Nanobody variants against a Caballeronia insecticola AraC family regulator

The target is an AraC family transcriptional regulator from Caballeronia insecticola, possibly a single domain of it.

Target sequence: MASFTTFTQRPSINDMRLSIFALDGVFDTGLTALLDTFATANELAALQGFDAAPVEVNLVGVRRRVRTALGFSAMVEPLSAVRQPDWVVVPARHAN

Starting nanobody, numbered sequentially along the chain: EVQLQASGGGLVQPGGSLRLSCAASGIDFKFARTSWYRQAPGKQREVVATIHPGSFLLYQDSVEGRFTISRDMAKNTVYLQMNSLKPEDTAVYFCNAYSALLGGEDYWGQGTQVTVSS

All structures and effects described here come from computation, and none from binding measurements.

The first variant is F31H/L57W/Y59H. In the starting design, CDR1 Phe31 rests on target Glu43 and Ala46, while CDR2 Leu57 and Tyr59 both touch target Met75 and form backbone hydrogen bonds to Met75 and Ser73, respectively. The combination is expected to reduce affinity greatly. No reliable binding mode emerges, and the three substitutions cannot be judged separately.

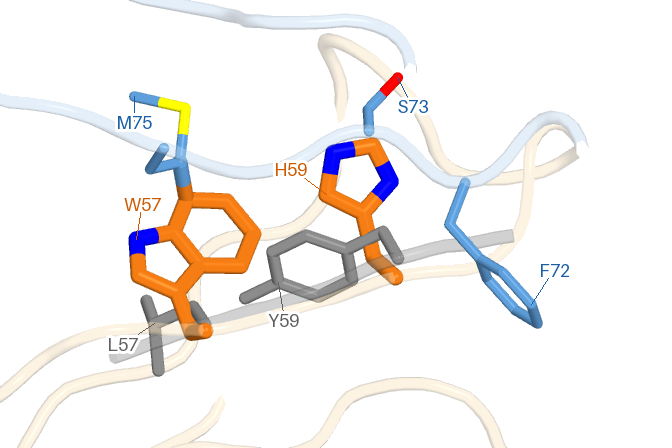
Y59H and L57W near target Phe72, Ser73 and Met75, with old side chains gray, new ones orange and target residues blue. Here and below, any dashes link polar atoms that lie close in one sampled model; the text goes by what most predictions agree on, which may be fewer bonds.

R33Y replaces the CDR1 arginine that forms a salt bridge with Asp36 on a target helix. A large drop in affinity is expected. The nanobody cannot be placed with confidence, plausibly because neutral tyrosine leaves the aspartate without a countercharge.

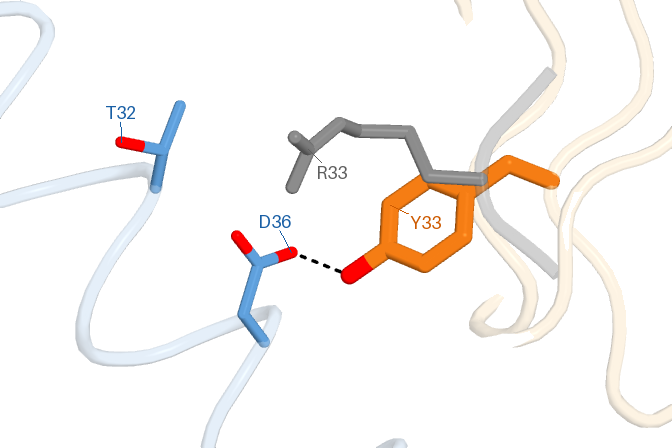
R33Y beside target Thr32 and Asp36.

L101A shortens a CDR3 side chain lying against Thr40, Glu43 and Leu44 of the same target helix. This is expected to enhance affinity substantially, and the variant becomes the incumbent. Alanine touches only Glu43. The contacts do not explain the gain, though a smaller residue may let the loop settle more easily in this particular design.

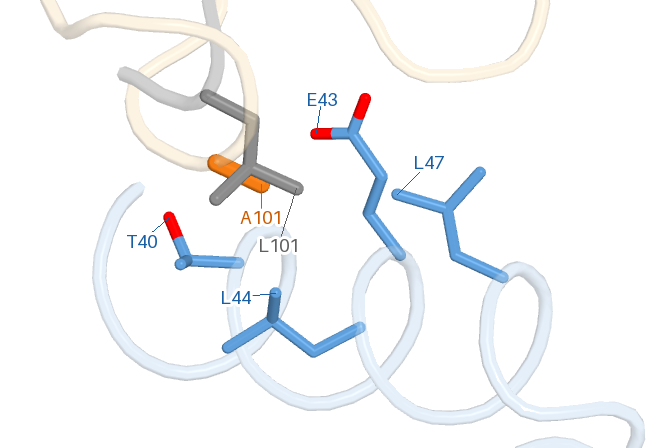
L101A with target Thr40, Glu43, Leu44 and Leu47.

F31Y/L57M alters the ring over target Glu43 and Ala46 together with the leucine paired with target Met75. The pair is expected to reduce affinity. Tyr31 keeps Glu43 but loses Ala46, while Met57 retains both the backbone bond and the contact with Met75.

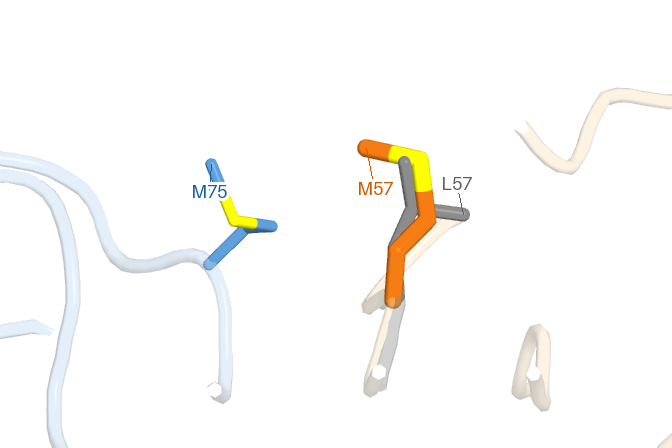
L57M next to target Met75.

F31Y alone adds a hydroxyl to the ring that meets target Glu43 and Ala46. Expected affinity is essentially unchanged, and the incumbent stays. Tyrosine keeps both contacts. This points to L57M as the likely liability in the previous variant, perhaps because flexible methionine sits less firmly than leucine.

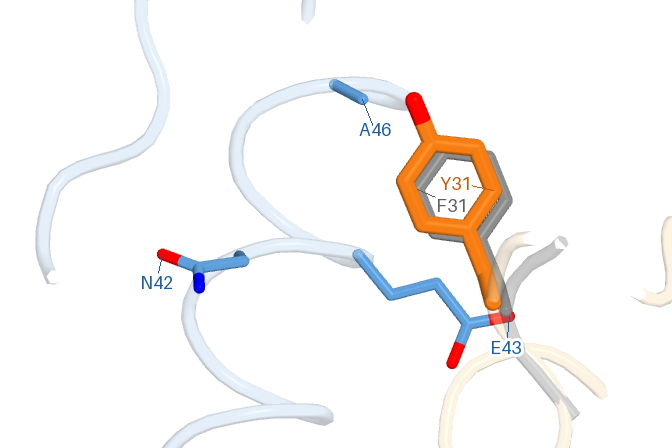
F31Y with target Asn42, Glu43 and Ala46.

A100P changes a CDR3 alanine that touches target Thr40. It is expected to reduce affinity. Proline reaches target Asp36 and its backbone hydrogen-bonds to Thr40, so the loss is not for want of contacts; its rigid ring may constrain the loop unfavorably.

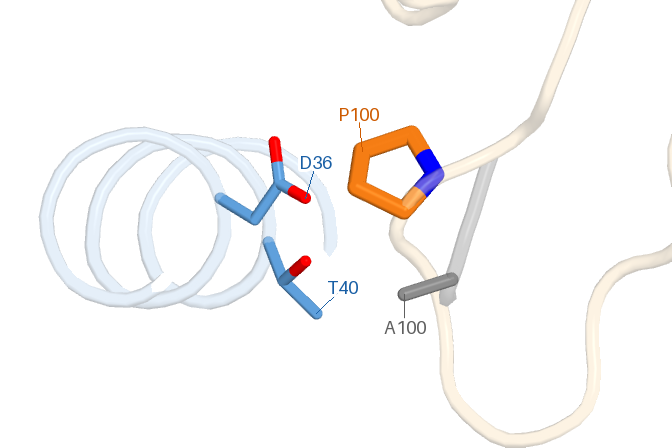
A100P near target Asp36 and Thr40.

R33H puts histidine in place of the arginine paired with target Asp36. Affinity is expected to fall sharply. As with tyrosine, no dependable complex is found. Histidine is shorter than arginine and mostly uncharged at neutral pH, so both results suggest that Asp36 needs a long, positive partner.

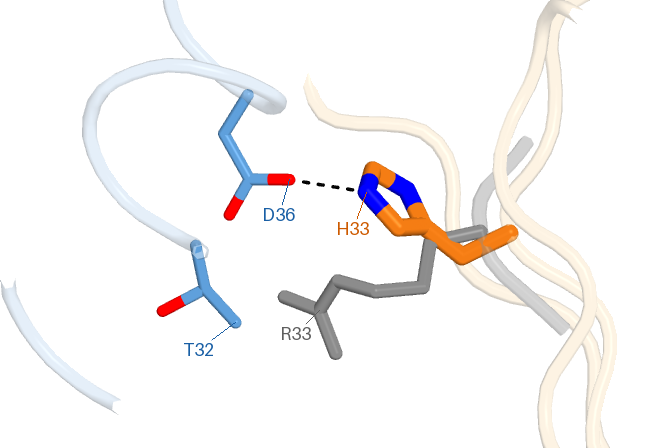
R33H beside target Thr32 and Asp36.

H52I/F56M/A101S touches two loops. In CDR2, His52 contacts target Leu35, and Phe56 spans target Leu35, Val57, Asn58 and Leu59; in CDR3, Ala101 meets target Glu43. Together the substitutions are expected to reduce affinity severely. The binding mode becomes uncertain. Removing two rings around Leu35 could be responsible, but no substitution is isolated.

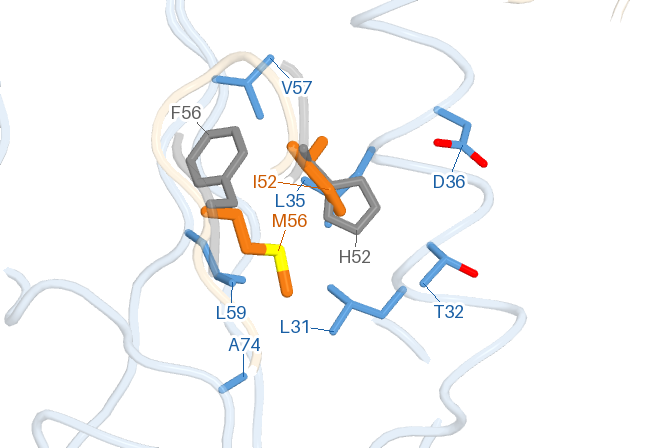
F56M and H52I with target residues including Leu35, Asp36, Val57 and Leu59.

R33Y/H52L changes the nanobody's partners for two neighbors on the target helix, Asp36 and Leu35. The expected result is a much lower affinity. No trustworthy placement is obtained, and since R33Y does this by itself, little can be learned about Leu52.

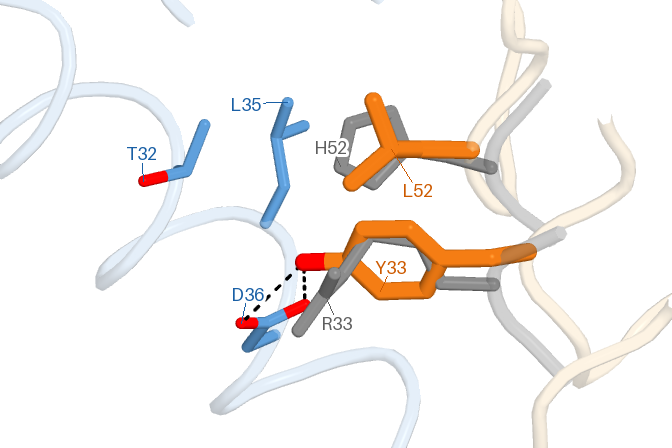
R33Y and H52L facing target Thr32, Leu35 and Asp36.

F31Y/G54S/F56T combines changes at Phe31, over target Glu43 and Ala46, at CDR2 Gly54, which has no steady contact, and at Phe56, on the patch from target Leu35 to the Val57–Leu59 strand. This variant is expected to enhance affinity and takes over as the incumbent. Tyr31 adds target Asn42, Ser54 picks up target Val57, and Thr56 keeps Leu35 and Leu59. Framework Asp61 loses its backbone bond to target Gly71. Since F31Y alone made little difference, the gain probably involves CDR2, where two small residues now share the patch that one ring covered.

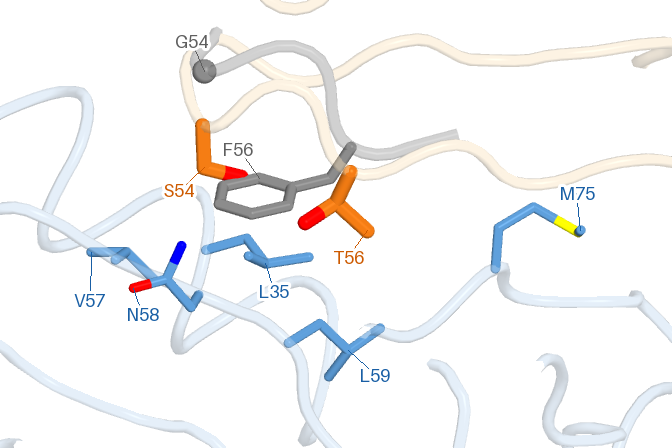
F56T and G54S against target Leu35, Val57, Asn58, Leu59 and Met75.

Y31F/L102S removes the hydroxyl from the ring on target Asn42, Glu43 and Ala46 and replaces a CDR3 leucine that only grazes Glu43. Affinity is expected to stay about level, so the incumbent is kept. Phe31 holds all the same contacts, and Ser102 has no steady partner. Neither the hydroxyl at 31 nor the leucine at 102 appears to contribute much.

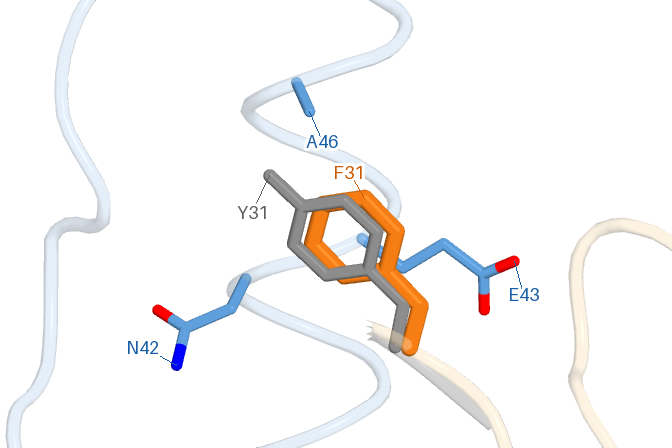
Y31F with target Asn42, Glu43 and Ala46.

L58F/S99A enlarges the CDR2 residue on target Ala74 and removes the CDR3 hydroxyl that hydrogen-bonds to target Glu43. These changes are expected to reduce affinity. Phe58 keeps Ala74 and extends to target Leu31, Leu35 and Thr68, while Ala99 hardly reaches Glu43. The lost hydrogen bond may outweigh the added packing, or the ring may crowd its site.

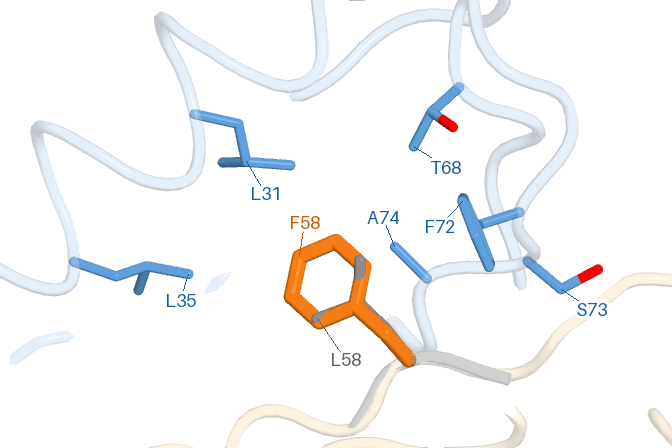
L58F among target residues including Leu31, Leu35, Thr68 and Ala74.

T56L puts a larger, wholly nonpolar side chain where threonine touches target Leu35 and Leu59. On its own, it is expected to reduce affinity dramatically. Leucine touches the same residues, so the contacts offer no explanation. Threonine's β-branched shape or hydroxyl may suit this version of the loop; size alone is unlikely to be the issue, as earlier designs accommodate phenylalanine.

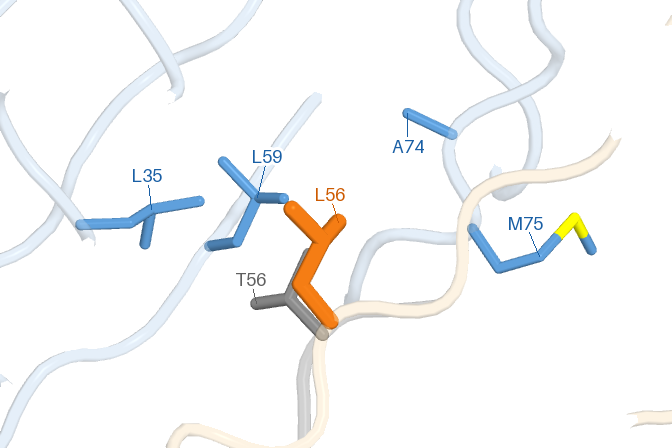
T56L with target Leu35, Leu59, Ala74 and Met75.

Y59M/L102N replaces the tyrosine that bonds to the target Ser73 backbone and leans on Met75, along with the leucine at the fringe of target Glu43. Lower affinity is expected. Met59 keeps the backbone bond but loses Met75, and Asn102 makes no lasting contact. Nanobody Asp61 regains its bond to target Gly71, while Ala101 loses a contact with target Leu44 that it has in the incumbent. Because position 102 seemed tolerant earlier, the missing ring is the likelier cause.

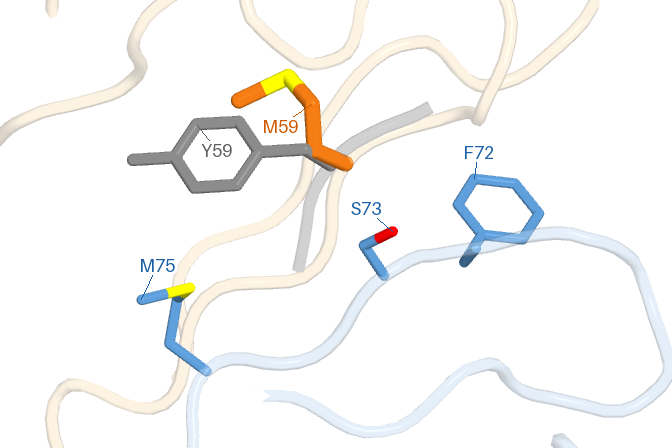
Y59M near target Phe72, Ser73 and Met75.

L57R/Y59P/S99N alters both residues paired with the target strand at Met75 and Ser73, plus the serine bonded to target Glu43. The set is expected to reduce affinity by a wide margin. No convincing complex forms in the prediction. Proline lacks a backbone NH and fits poorly in strands, so it may disrupt the pairing, although the other substitutions could also contribute.

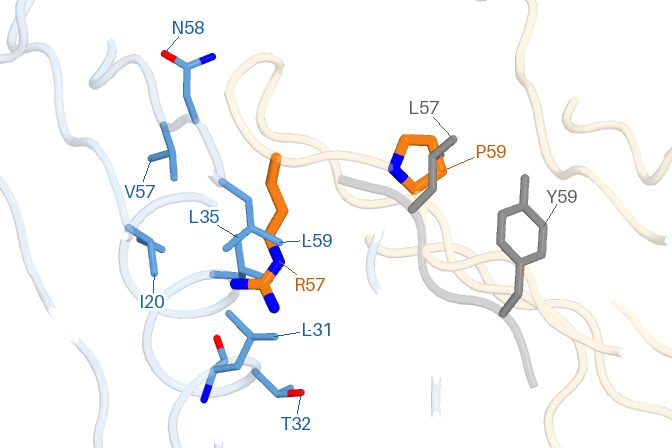
L57R and Y59P, with the variant laid onto the earlier design's pose and target residues including Leu31, Leu35, Val57 and Leu59 drawn.

L58I/A101L changes the leucine on target Ala74 and the alanine on target Glu43 and Leu44. The two together are expected to enhance affinity, making this the incumbent. Ile58 adds target Phe72, and Leu101 adds target Thr40. Isoleucine's β-branching may favor the strand conformation around position 58. Since removing Leu101 helped earlier, either its effect depends on the remodelled CDR2 or Ile58 more than offsets its cost.

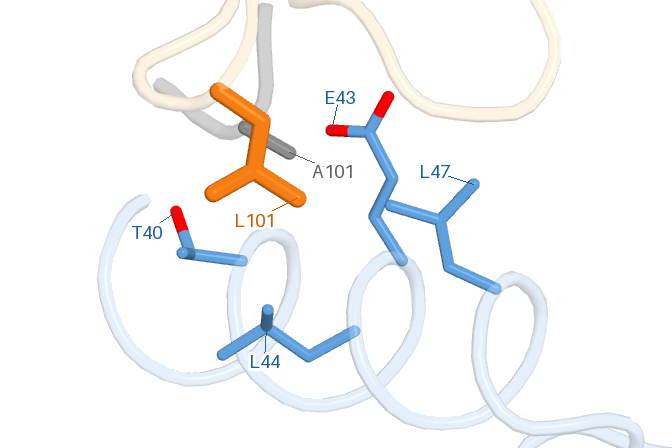
A101L with target Thr40, Glu43, Leu44 and Leu47.

Y59R puts a charged chain in place of the ring that lies on target Met75 and pairs through its backbone with Ser73. A steep loss of affinity is expected. As with methionine, the backbone bond survives, the Met75 contact disappears, and nanobody Asp61 bonds to target Gly71 again. Both variants suggest that the ring's packing matters. Arginine's charge may also sit poorly near target Arg65 and Arg67.

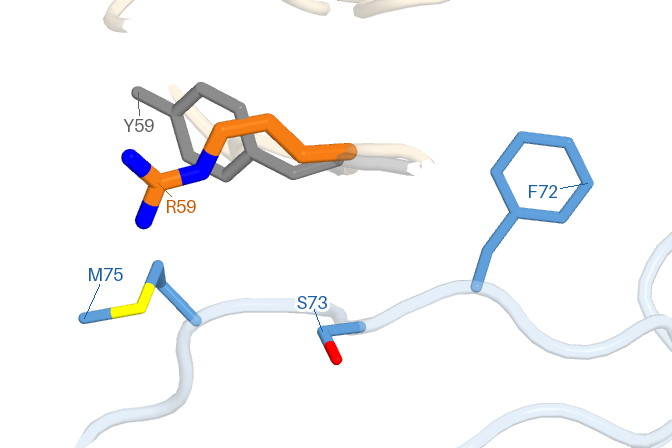
Y59R near target Phe72, Ser73 and Met75.

H52L/L57N replaces the histidine on target Leu35 and the leucine paired with target Met75. This is expected to reduce affinity heavily. The binding mode is unresolved. Polar asparagine is probably a poor neighbor for Met75, and leucine may not reproduce the fit of the histidine ring, but the effects cannot be separated.

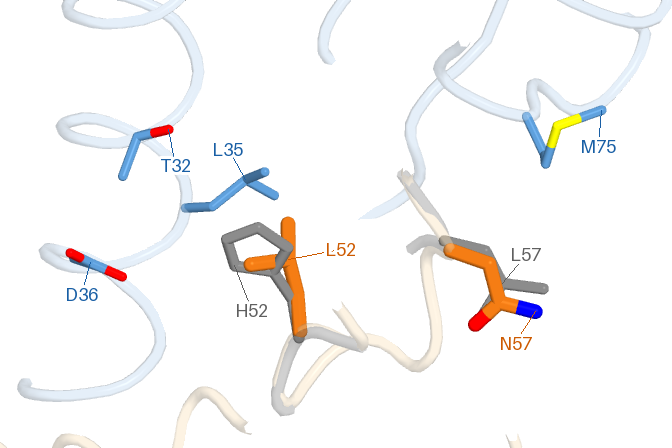
H52L and L57N, with the variant laid onto the earlier design's pose, near target Thr32, Leu35, Asp36 and Met75.

The best design overall is the incumbent produced by L58I/A101L. With position 101 back to leucine, it differs from the start by F31Y/G54S/F56T/L58I. Its interface is predicted with confidence, and its expected affinity is far above the starting design's.

Final sequence: EVQLQASGGGLVQPGGSLRLSCAASGIDFKYARTSWYRQAPGKQREVVATIHPSSTLIYQDSVEGRFTISRDMAKNTVYLQMNSLKPEDTAVYFCNAYSALLGGEDYWGQGTQVTVSS

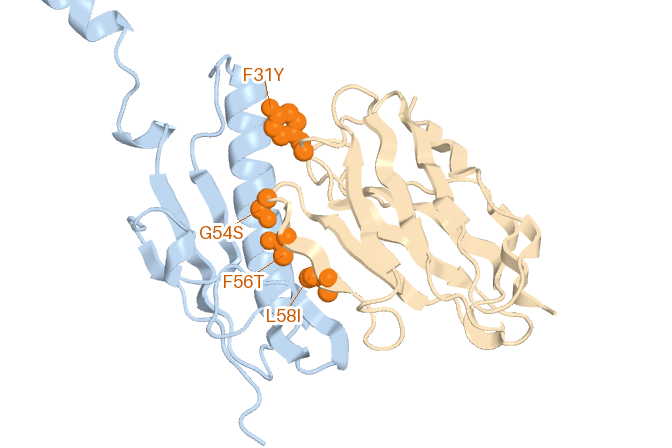
The final complex, with the target pale blue, the nanobody pale orange and side chains that differ from the start as orange spheres.

The predictions favor a binder that engages both the target's helix and its Phe72–Met75 strand. Along the helix, they favor nanobody Arg33 opposite target Asp36, either phenylalanine or tyrosine at 31 over Glu43 and Ala46, and Ala100 on Thr40. Ser99, bonded to target Glu43, and His52, on target Leu35, look worth keeping, though neither is changed in isolation. Position 101 takes alanine or leucine depending on context, and 102 appears to matter little.

Along the strand, they favor intact backbone pairing through nanobody positions 57 and 59, with leucine and tyrosine packing on target Met75 and isoleucine at 58 over Phe72 and Ala74. Ser54 with Thr56 suits the patch formed by target Leu35, Val57 and Leu59. Framework Asp61 and Glu64 form salt bridges with target Arg67 and Arg65, but their contribution is untested.

The clearest things to avoid are tyrosine or histidine at 33, leucine at 56, arginine at 59 and proline at 100. Every variant that replaces Leu57 or Tyr59 is also expected to reduce affinity, and additional contacts alone do not reliably signal a better design.